# Side-chain replacements in a nanobody against a Murdochiella oxidoreductase subunit

The target was NAD(P)H-dependent oxidoreductase subunit E from Murdochiella, or possibly one domain of it. The site was largely helical, with contributions from a loop and a strand, and the binder was a 123-residue nanobody.

Target sequence: MKVKICTGTRCVFYGADNILDNVTDLKESLYEYPSVPEGADFEIELCSCDGTCKTSEKRIAPVVTIDGEKMTKATSPQVMERILDGLQEEE

Starting nanobody: QVQLVESGGGLVQAGGSLRLSCAASGRIFLVSDQGWFRQAPGKERESVAAIDLSDGSTHYADSVKGRFTISRDNSKNTVYLQMNSLKPEDTAVYYCAAWVLGVKRGPRLIYYWGQGTQVTVSS

In silico complex, binder last:
């Protein structure tokens, strides 16, 4: 599993810093989740915001991409739930 | 370390203007972004405006768009918030912030904060 978090200024402005903080904490504490298979892990990738969200008439920030699936207006609970669901399926 | 000092707050009538300044000192080359945040009594701190220090692009909360302008004077290491058409709901403590990506204990943003300046808008 690869979790890509946009850390561009606009995404941070709309809360990507909180998402990054919580996802980083989750990765460091996966062993505390009994529903997660032993040895399960994921990658955190950081990217800068491309020009797409600047040209969009509608705000899409923050943007998080998990295994190619893009989440717009992402929140920490949504991102963490998606990560945990994916790790539980890797049995 | 980076130190940020805000100035320019005060009491102003609705419809008036104020200009906030945020002077940066210390190892200012460490930060990639700066912004303004505000906190009204009994409310959570919210982002107001931000500037990308690398390309100069700016971002604003919807509630201030068209009324507030963030800008930077690189020669003075100072970021400004020009606040026009002020409303009573703009009353808050305004904080300057700067941040950078840190990686030592996993990826996180590291913030430097000013002490805040009070803005009060009377009707």
């Amino acid at each position: 599993m690869k979790v890509k978090i946009c850390t561009g200024t606009r995404c941070v402005f709309y809360g990507a810093d909180n998402i990054l903080d919580n996802v980083t904490d989750l990765k460091e504490s996966l062993y505390e989740y009994p529903s997660v298979p032993e040895g399960a892990d994921f990658e955190i990738e950081l990217c800068s915001c491309d020009g797409t969200c600047k040209t969009s008439e509608k705000r899409i920030a923050p943007v998080v991409t998990i295994d190619g699936e893009k989440m717009t207006k992402a929140t920490s609970p949504q991102v963490m739930e998606r990560i945990l669901d994916g790790l539980q399926e890797e049995e | 370390q980076v130190q940020l000092v805000e100035s320019g707050g005060g009491l102003v009538q609705a419809g008036g203007s104020l200009r906030l300044s945020c002077a940066a000192s210390g190892r200012i080359f460490l930060v990639s972004d700066q912004g303004w945040f505000r906190q009204a009594p009994g409310k959570e701190r919210e982002s107001v405006a931000a500037i990308d220090l690398s390309d100069g692009s700016t971002h604003y909360a919807d509630s201030v768009k068209g009324r507030f302008t963030i800008s930077r004077d690189n020669s003075k290491n100072t970021v400004y918030l020009q606040m026009n058409s002020l409303k009573p709901e703009d009353t808050a403590v305004y904080y300057c912030a700067a941040w950078v990506l840190g990686v030592k204990r996993g990826p996180r943003l590291i913030y430097y904060w000013g002490q805040g300046t009070q803005v009060t808008v009377s009707s």

All structures and binding outcomes were computational predictions, presumably sensible estimates but not measured results. Numbering ran sequentially along each chain, not by an antibody scheme. Each step made replacements in the reference, meaning the best nanobody up to that point, and was compared with it.

Initially, the binder's CDR1, CDR2 and framework met target T9, R10, F13 and K54. Its CDR3 covered hydrophobic target residues V12, L20, I44 and L46, along with T24 and the acidic D17, D21, D25 and E28.

## The CDR2 edge and the surface around target D17

Step 1 replaced I with T at position 28 and S with D at position 57, and the variant ranked better, becoming the reference. Binder S57 had only grazed target K54, whereas D57 lay against it and formed a salt bridge with target R10. Binder H59 also gained a hydrogen bond to target Y14. Position 28 made no lasting contact, so an acid beside two basic residues was the likelier contributor, though it was not tested alone.

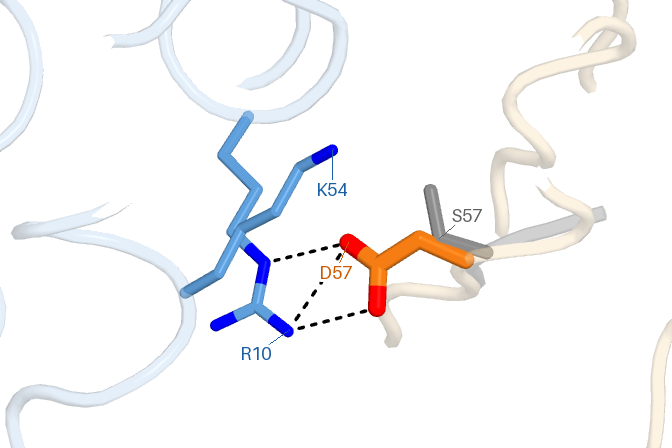
S to D at binder position 57 beside target R10 and K54, with the old side chain gray, the new one orange and target residues blue. Throughout, dashed lines are the polar contacts of just the one model drawn; only those that persist from model to model count as bonds in the text.

Step 2 combined D to T at position 33, A to V at 50 and L to R at 109, and computed binding went down sharply. Binder T33 and V50 retained their predecessors' contacts, but R109 lost those of leucine with target V12 and D17, and the nanobody shifted. Arginine may have suited this partly hydrophobic spot poorly, despite the nearby acid.

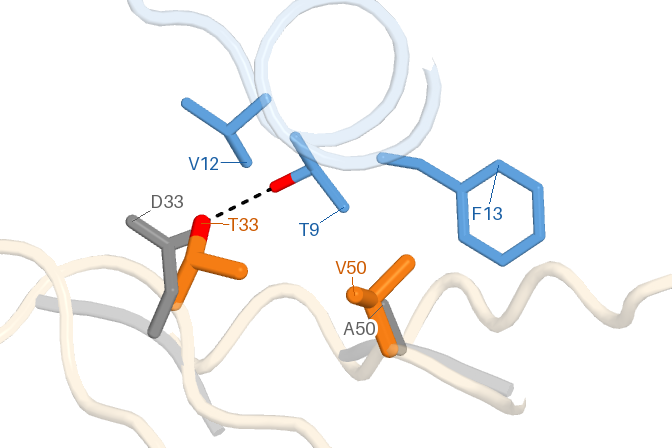
A to V at position 50 and D to T at 33, with target T9, V12 and F13.

Step 3, S to K at position 32 with L to I at 109, was favored by the calculation and carried forward. Binder I109 touched target D17 but no longer V12, and K32 had no consistent partner in this structure. Binder D52 recovered a hydrogen bond to target T9 that had disappeared in step 1. These small differences did not clearly explain the gain.

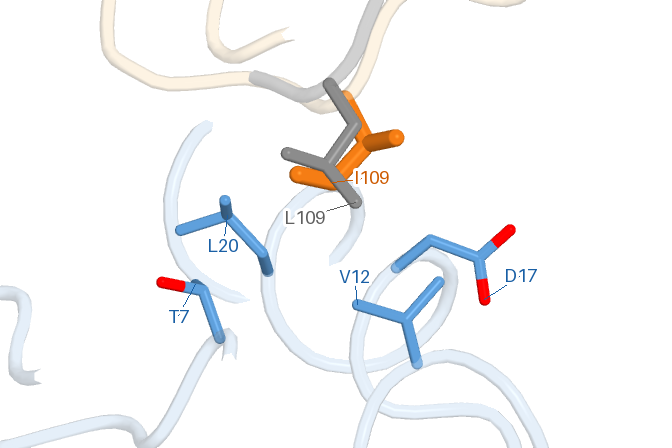
L to I at position 109, with target T7, V12, D17 and L20.

In step 4, R to Y at position 105 and Y to F at 111 came out behind in the prediction. Position 105 lost its faint contact with target T24 and E28. Lacking a hydroxyl, binder F111 rested against target V12 and D17 without the hydrogen bond to D17. CDR3 also rearranged: L101 moved from target L46 to T7, and P107 lost target L20 and its backbone hydrogen bond to target T24.

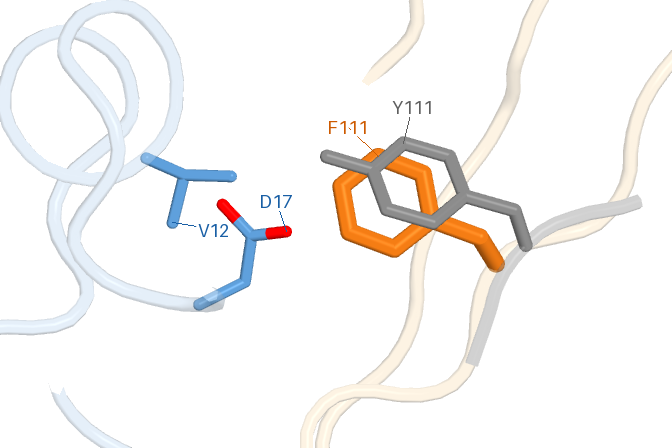
Y to F at position 111, with target V12 and D17.

Step 5 introduced H to V at position 59 and G to N at 106, which ranked worse. Binder V59 still touched target R10, F13 and Y14 but could not hydrogen-bond to Y14. That loss may have outweighed the new bonds, including one from binder N106 to target E28, or the loop may have needed glycine's flexibility.

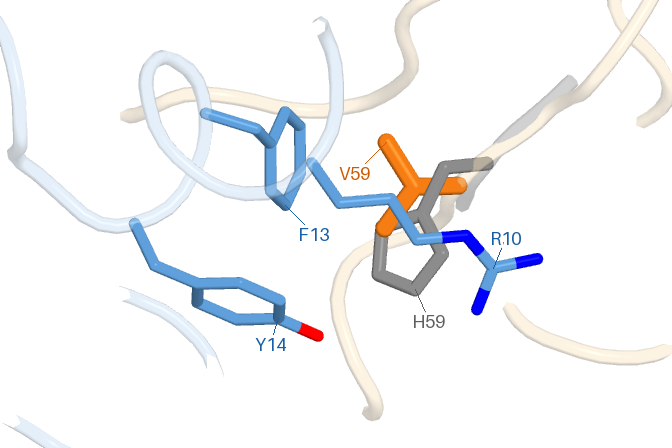
H to V at position 59, with target R10, F13 and Y14.

## CDR3 and the target's hydrophobic patch

Step 6, W to L at position 99 with I to N at 109, was predicted to destabilize the complex greatly. In the reference, W99 had touched target V12, and I109 had touched target D17. The variant could not be placed reliably, so its contacts were unknown. Loss of hydrophobic character at 109 was one possible cause.

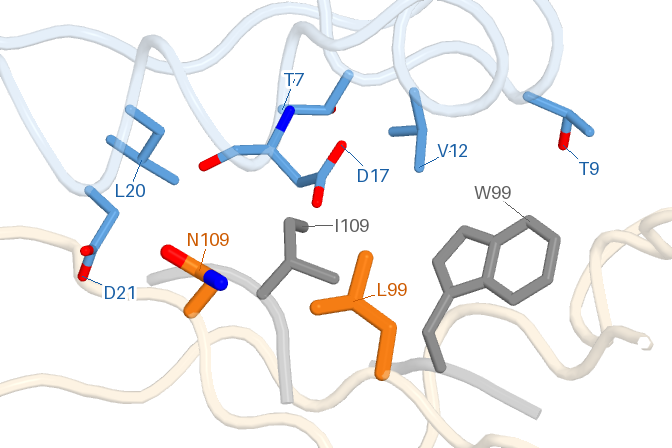
I to N at position 109 and W to L at 99, with target T7, T9, V12, D17, L20 and D21.

Step 7 paired D to Y at position 52 with P to T at 107 and was strongly disfavored by the calculation. No dependable binding arrangement emerged. Binder D52 had hydrogen-bonded to target T9, while P107 had nestled against target L20, I44 and L46. Either crowding by tyrosine or removal of the rigid, nonpolar proline ring could have been responsible.

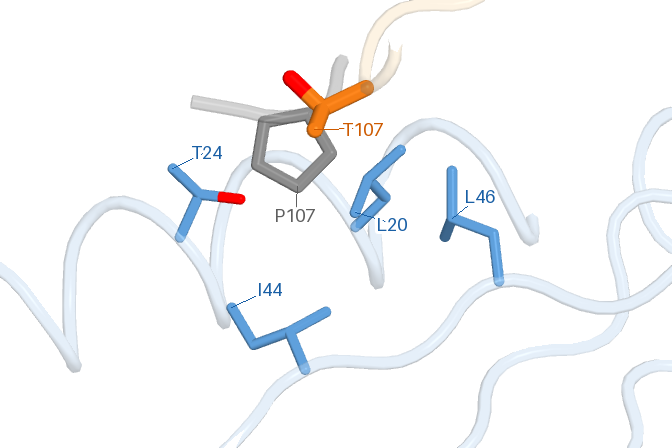
P to T at position 107, with target L20, T24, I44 and L46.

With D to L at position 52 and L to I at 101 in step 8, computed binding fell steeply. The original residues had contacted target T9 and L46, respectively, and the variant's placement was uncertain. A bulky residue at 52 was a suspect shared with step 7, although isoleucine's different branching might also have mattered.

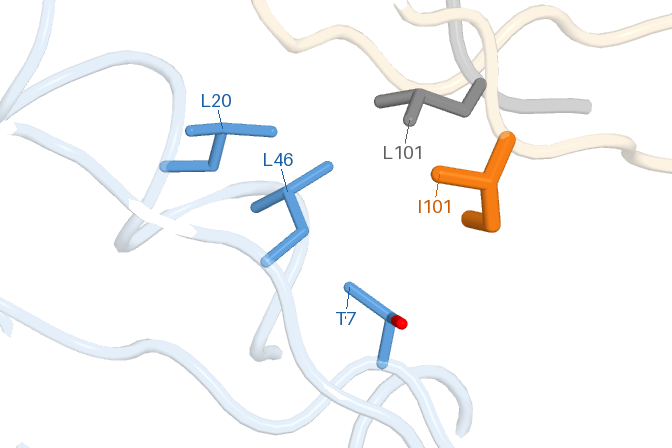
L to I at position 101, with target T7, L20 and L46.

Step 9, L to S at position 30 with Y to F at 111, ranked worse. Position 30 had no regular target partner in either form. Binder F111 again lacked the bond to target D17, and L101 and P107 lost the same contacts as in step 4. The repetition suggested that tyrosine helped to seat the whole loop.

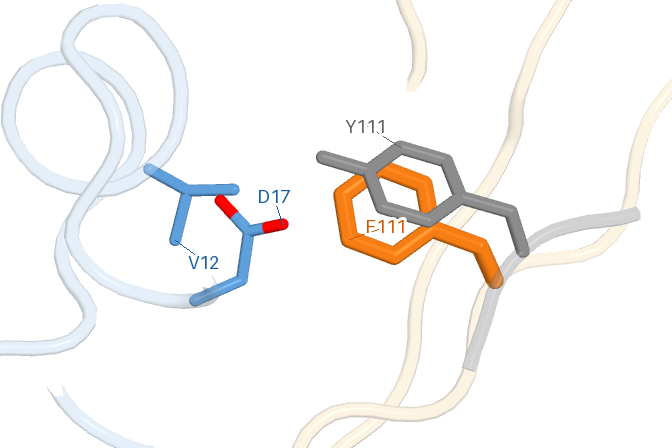
Y to F at position 111, beside target V12 and D17.

In step 10, G to P at position 106 and Y to M at 111 came out far behind in the prediction. Binder P106 leaned on target T24, and M111 touched target D17 without a hydrogen bond. Binder L101 and P107 again left target L46 and L20, respectively. Proline may have added backbone strain.

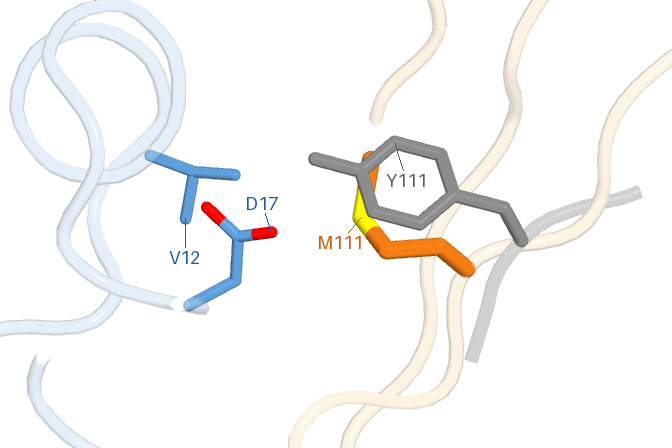
Y to M at position 111, with target V12 and D17.

## Around target T9 and across the CDR3 face

Step 11 brought F to S at position 29, D to S at 52 and W to T at 99; computed binding went up, and this variant succeeded that of step 3 as the reference. Position 29 remained without a stable contact, S52 only brushed target T9, and T99 gave up tryptophan's contact with target V12. The contacts did not explain the gain, but the bond from D52 and the bulk of W99 were evidently dispensable here.

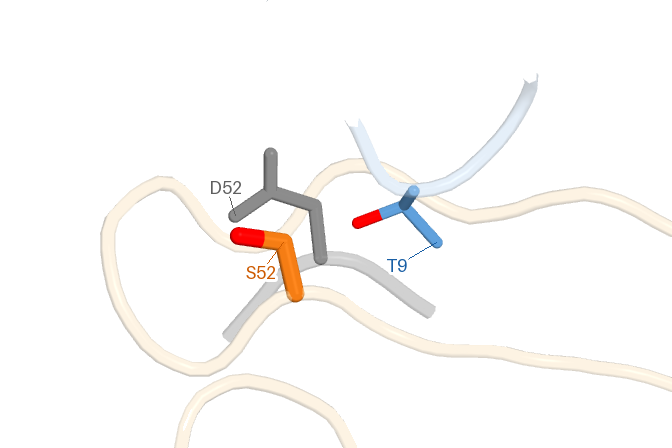
D to S at position 52, with target T9.

Step 12 combined D to K at position 33, P to L at 107 and Y to Q at 111, and it ranked far worse. The replaced residues had hydrogen-bonded to target T9, covered the patch around target I44 and hydrogen-bonded to target D17, respectively. No trustworthy complex was obtained, and the three effects could not be separated.

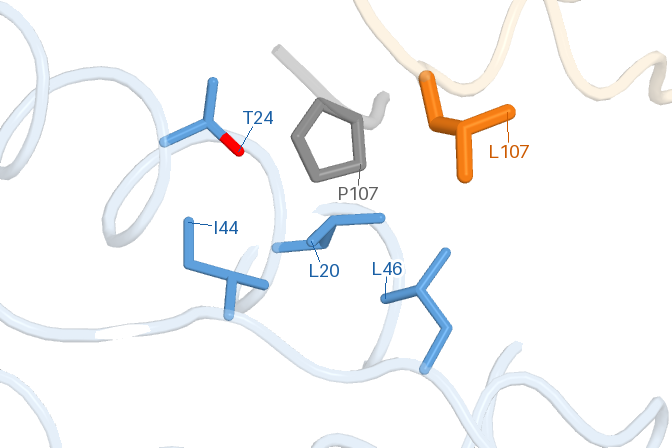
P to L at position 107, with the variant laid onto the earlier design's pose beside target L20, T24, I44 and L46.

In step 13, D to A at position 33, L to M at 101 and Y to H at 111 were heavily disfavored by the calculation. The nanobody's position was again unresolved. Alanine could not supply a side-chain bond to target T9, while methionine and histidine may have fitted target L46 and D17 less well than their predecessors.

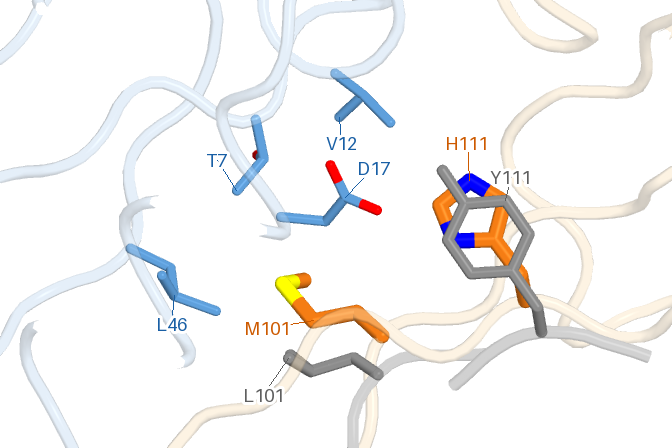
Y to H at position 111 and L to M at 101, with target T7, V12, D17 and L46.

Step 14, H to M at position 59 with Y to N at 111, was predicted to destabilize the complex substantially. Binder M59 kept target R10 and F13 but lost Y14. Binder N111 preserved the hydrogen bond to target D17 without tyrosine's packing, and L101 and P107 again shed contacts. A hydrogen bond alone therefore seemed insufficient at 111, although the replacement at 59 confounded the comparison.

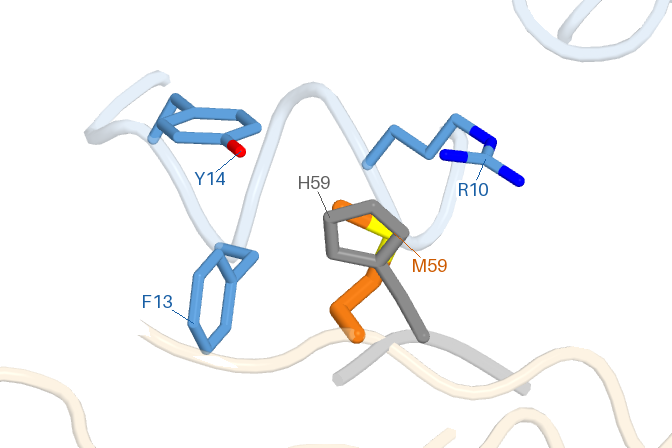
H to M at position 59, with target R10, F13 and Y14.

Step 15 introduced D to H at position 33, L to P at 101 and I to F at 109, and computed binding dropped markedly. Binder H33 kept the bond to target T9, and F109 reached target T7, V12 and L20 as well as D17. However, neither P101 nor P107 held target L46, and binder K32 lost a hydrogen bond that it made in the reference to the backbone of target T7. Broader contact at 109 apparently did not compensate.

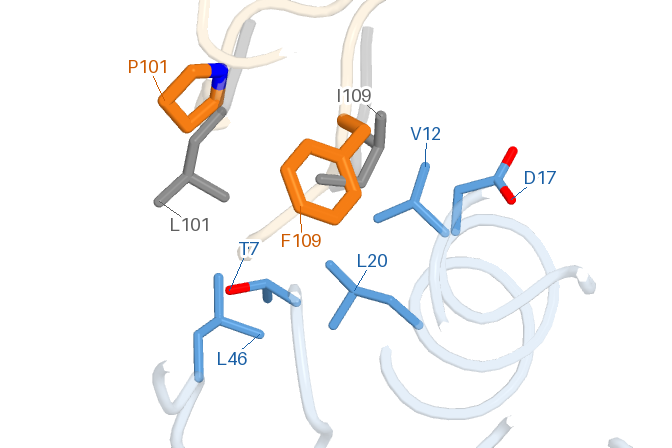
I to F at position 109 and L to P at 101, with target T7, V12, D17, L20 and L46.

In step 16, S to G at position 52 and G to F at 106 came out behind in the prediction. Position 52 stayed marginally in contact with target T9, while F106 pressed more closely than glycine against target T24 and E28. Contacts offered no explanation, but a backbone preference for glycine at 106 would also have fitted steps 5 and 10.

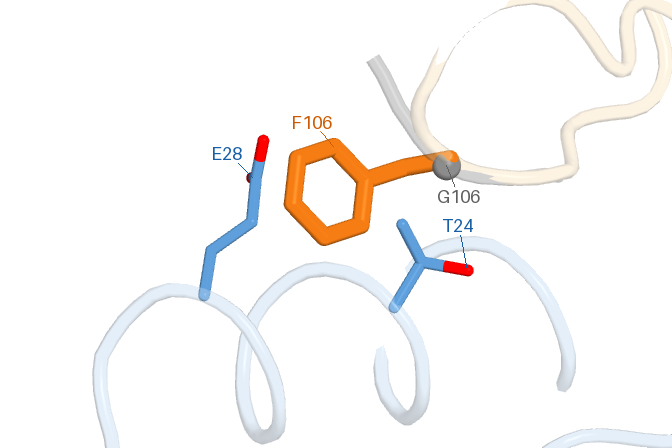
G to F at position 106, with target T24 and E28.

Step 17, S to D at position 52 with Y to F at 111, ranked far worse. The restored aspartate only skimmed target T9, and F111 again forfeited the bond to target D17. Binder L101 lost target L46, and binder H59 lost target F13 and its bond to Y14. Although other binder residues reached those two rings, both sides of the interface appeared disturbed.

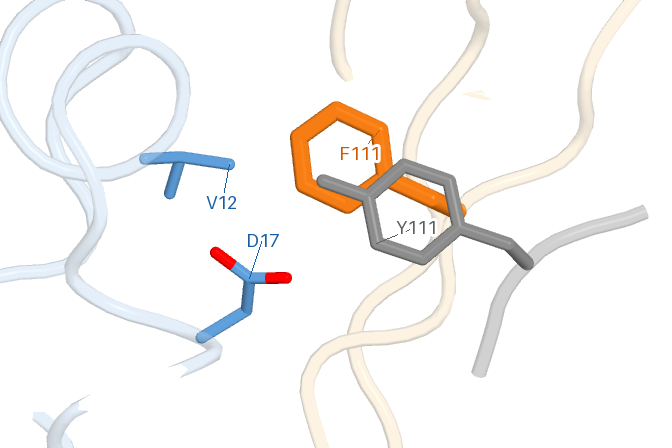
Y to F at position 111, near target V12 and D17.

## The interface as a whole

The best design was that of step 11, which ranked far better than the start in the prediction. It carried T28 and D57 from step 1, K32 and I109 from step 3, and S29, S52 and T99 from step 11.

Final nanobody: QVQLVESGGGLVQAGGSLRLSCAASGRTSLVKDQGWFRQAPGKERESVAAISLSDGDTHYADSVKGRFTISRDNSKNTVYLQMNSLKPEDTAVYYCAATVLGVKRGPRIIYYWGQGTQVTVSS

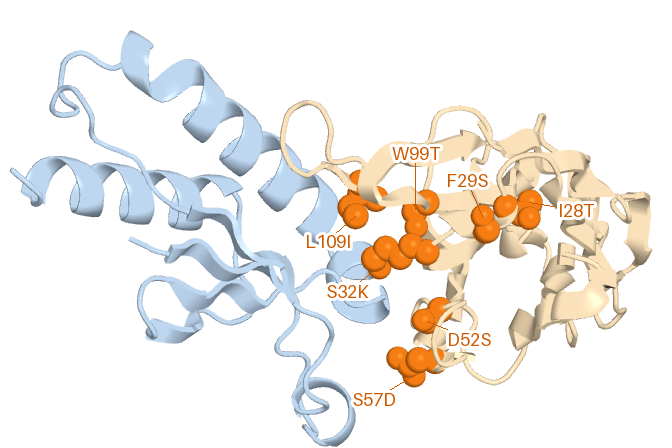
The final complex, with the target pale blue, the binder pale orange and side chains differing from the start as orange spheres.

Because replacements always came in groups, preferences at single positions remained inferences. In CDR3, the predictions favored nonpolar L101 and P107 against the target patch of L20, I44 and L46, an aliphatic residue at 109, and Y111 offering both ring and hydroxyl to target D17. Binder R108, never varied, formed salt bridges with target D21, D25 and E28.

Elsewhere, the favored binder had K32 bonding to the backbone of target T7, D33 bonding to target T9, S47 against target F13, and H59 spanning target R10, F13 and Y14. Acidic D57 lay against target K54, although its salt bridge to target R10 did not persist.

The predictions disfavored variants that replaced binder H59, L101, G106, P107 or Y111, as well as those that altered D33, placed bulk at 52, or put a polar, charged or aromatic residue at 109. Keeping CDR3 seated on the hydrophobic patch appeared to matter more than adding contacts.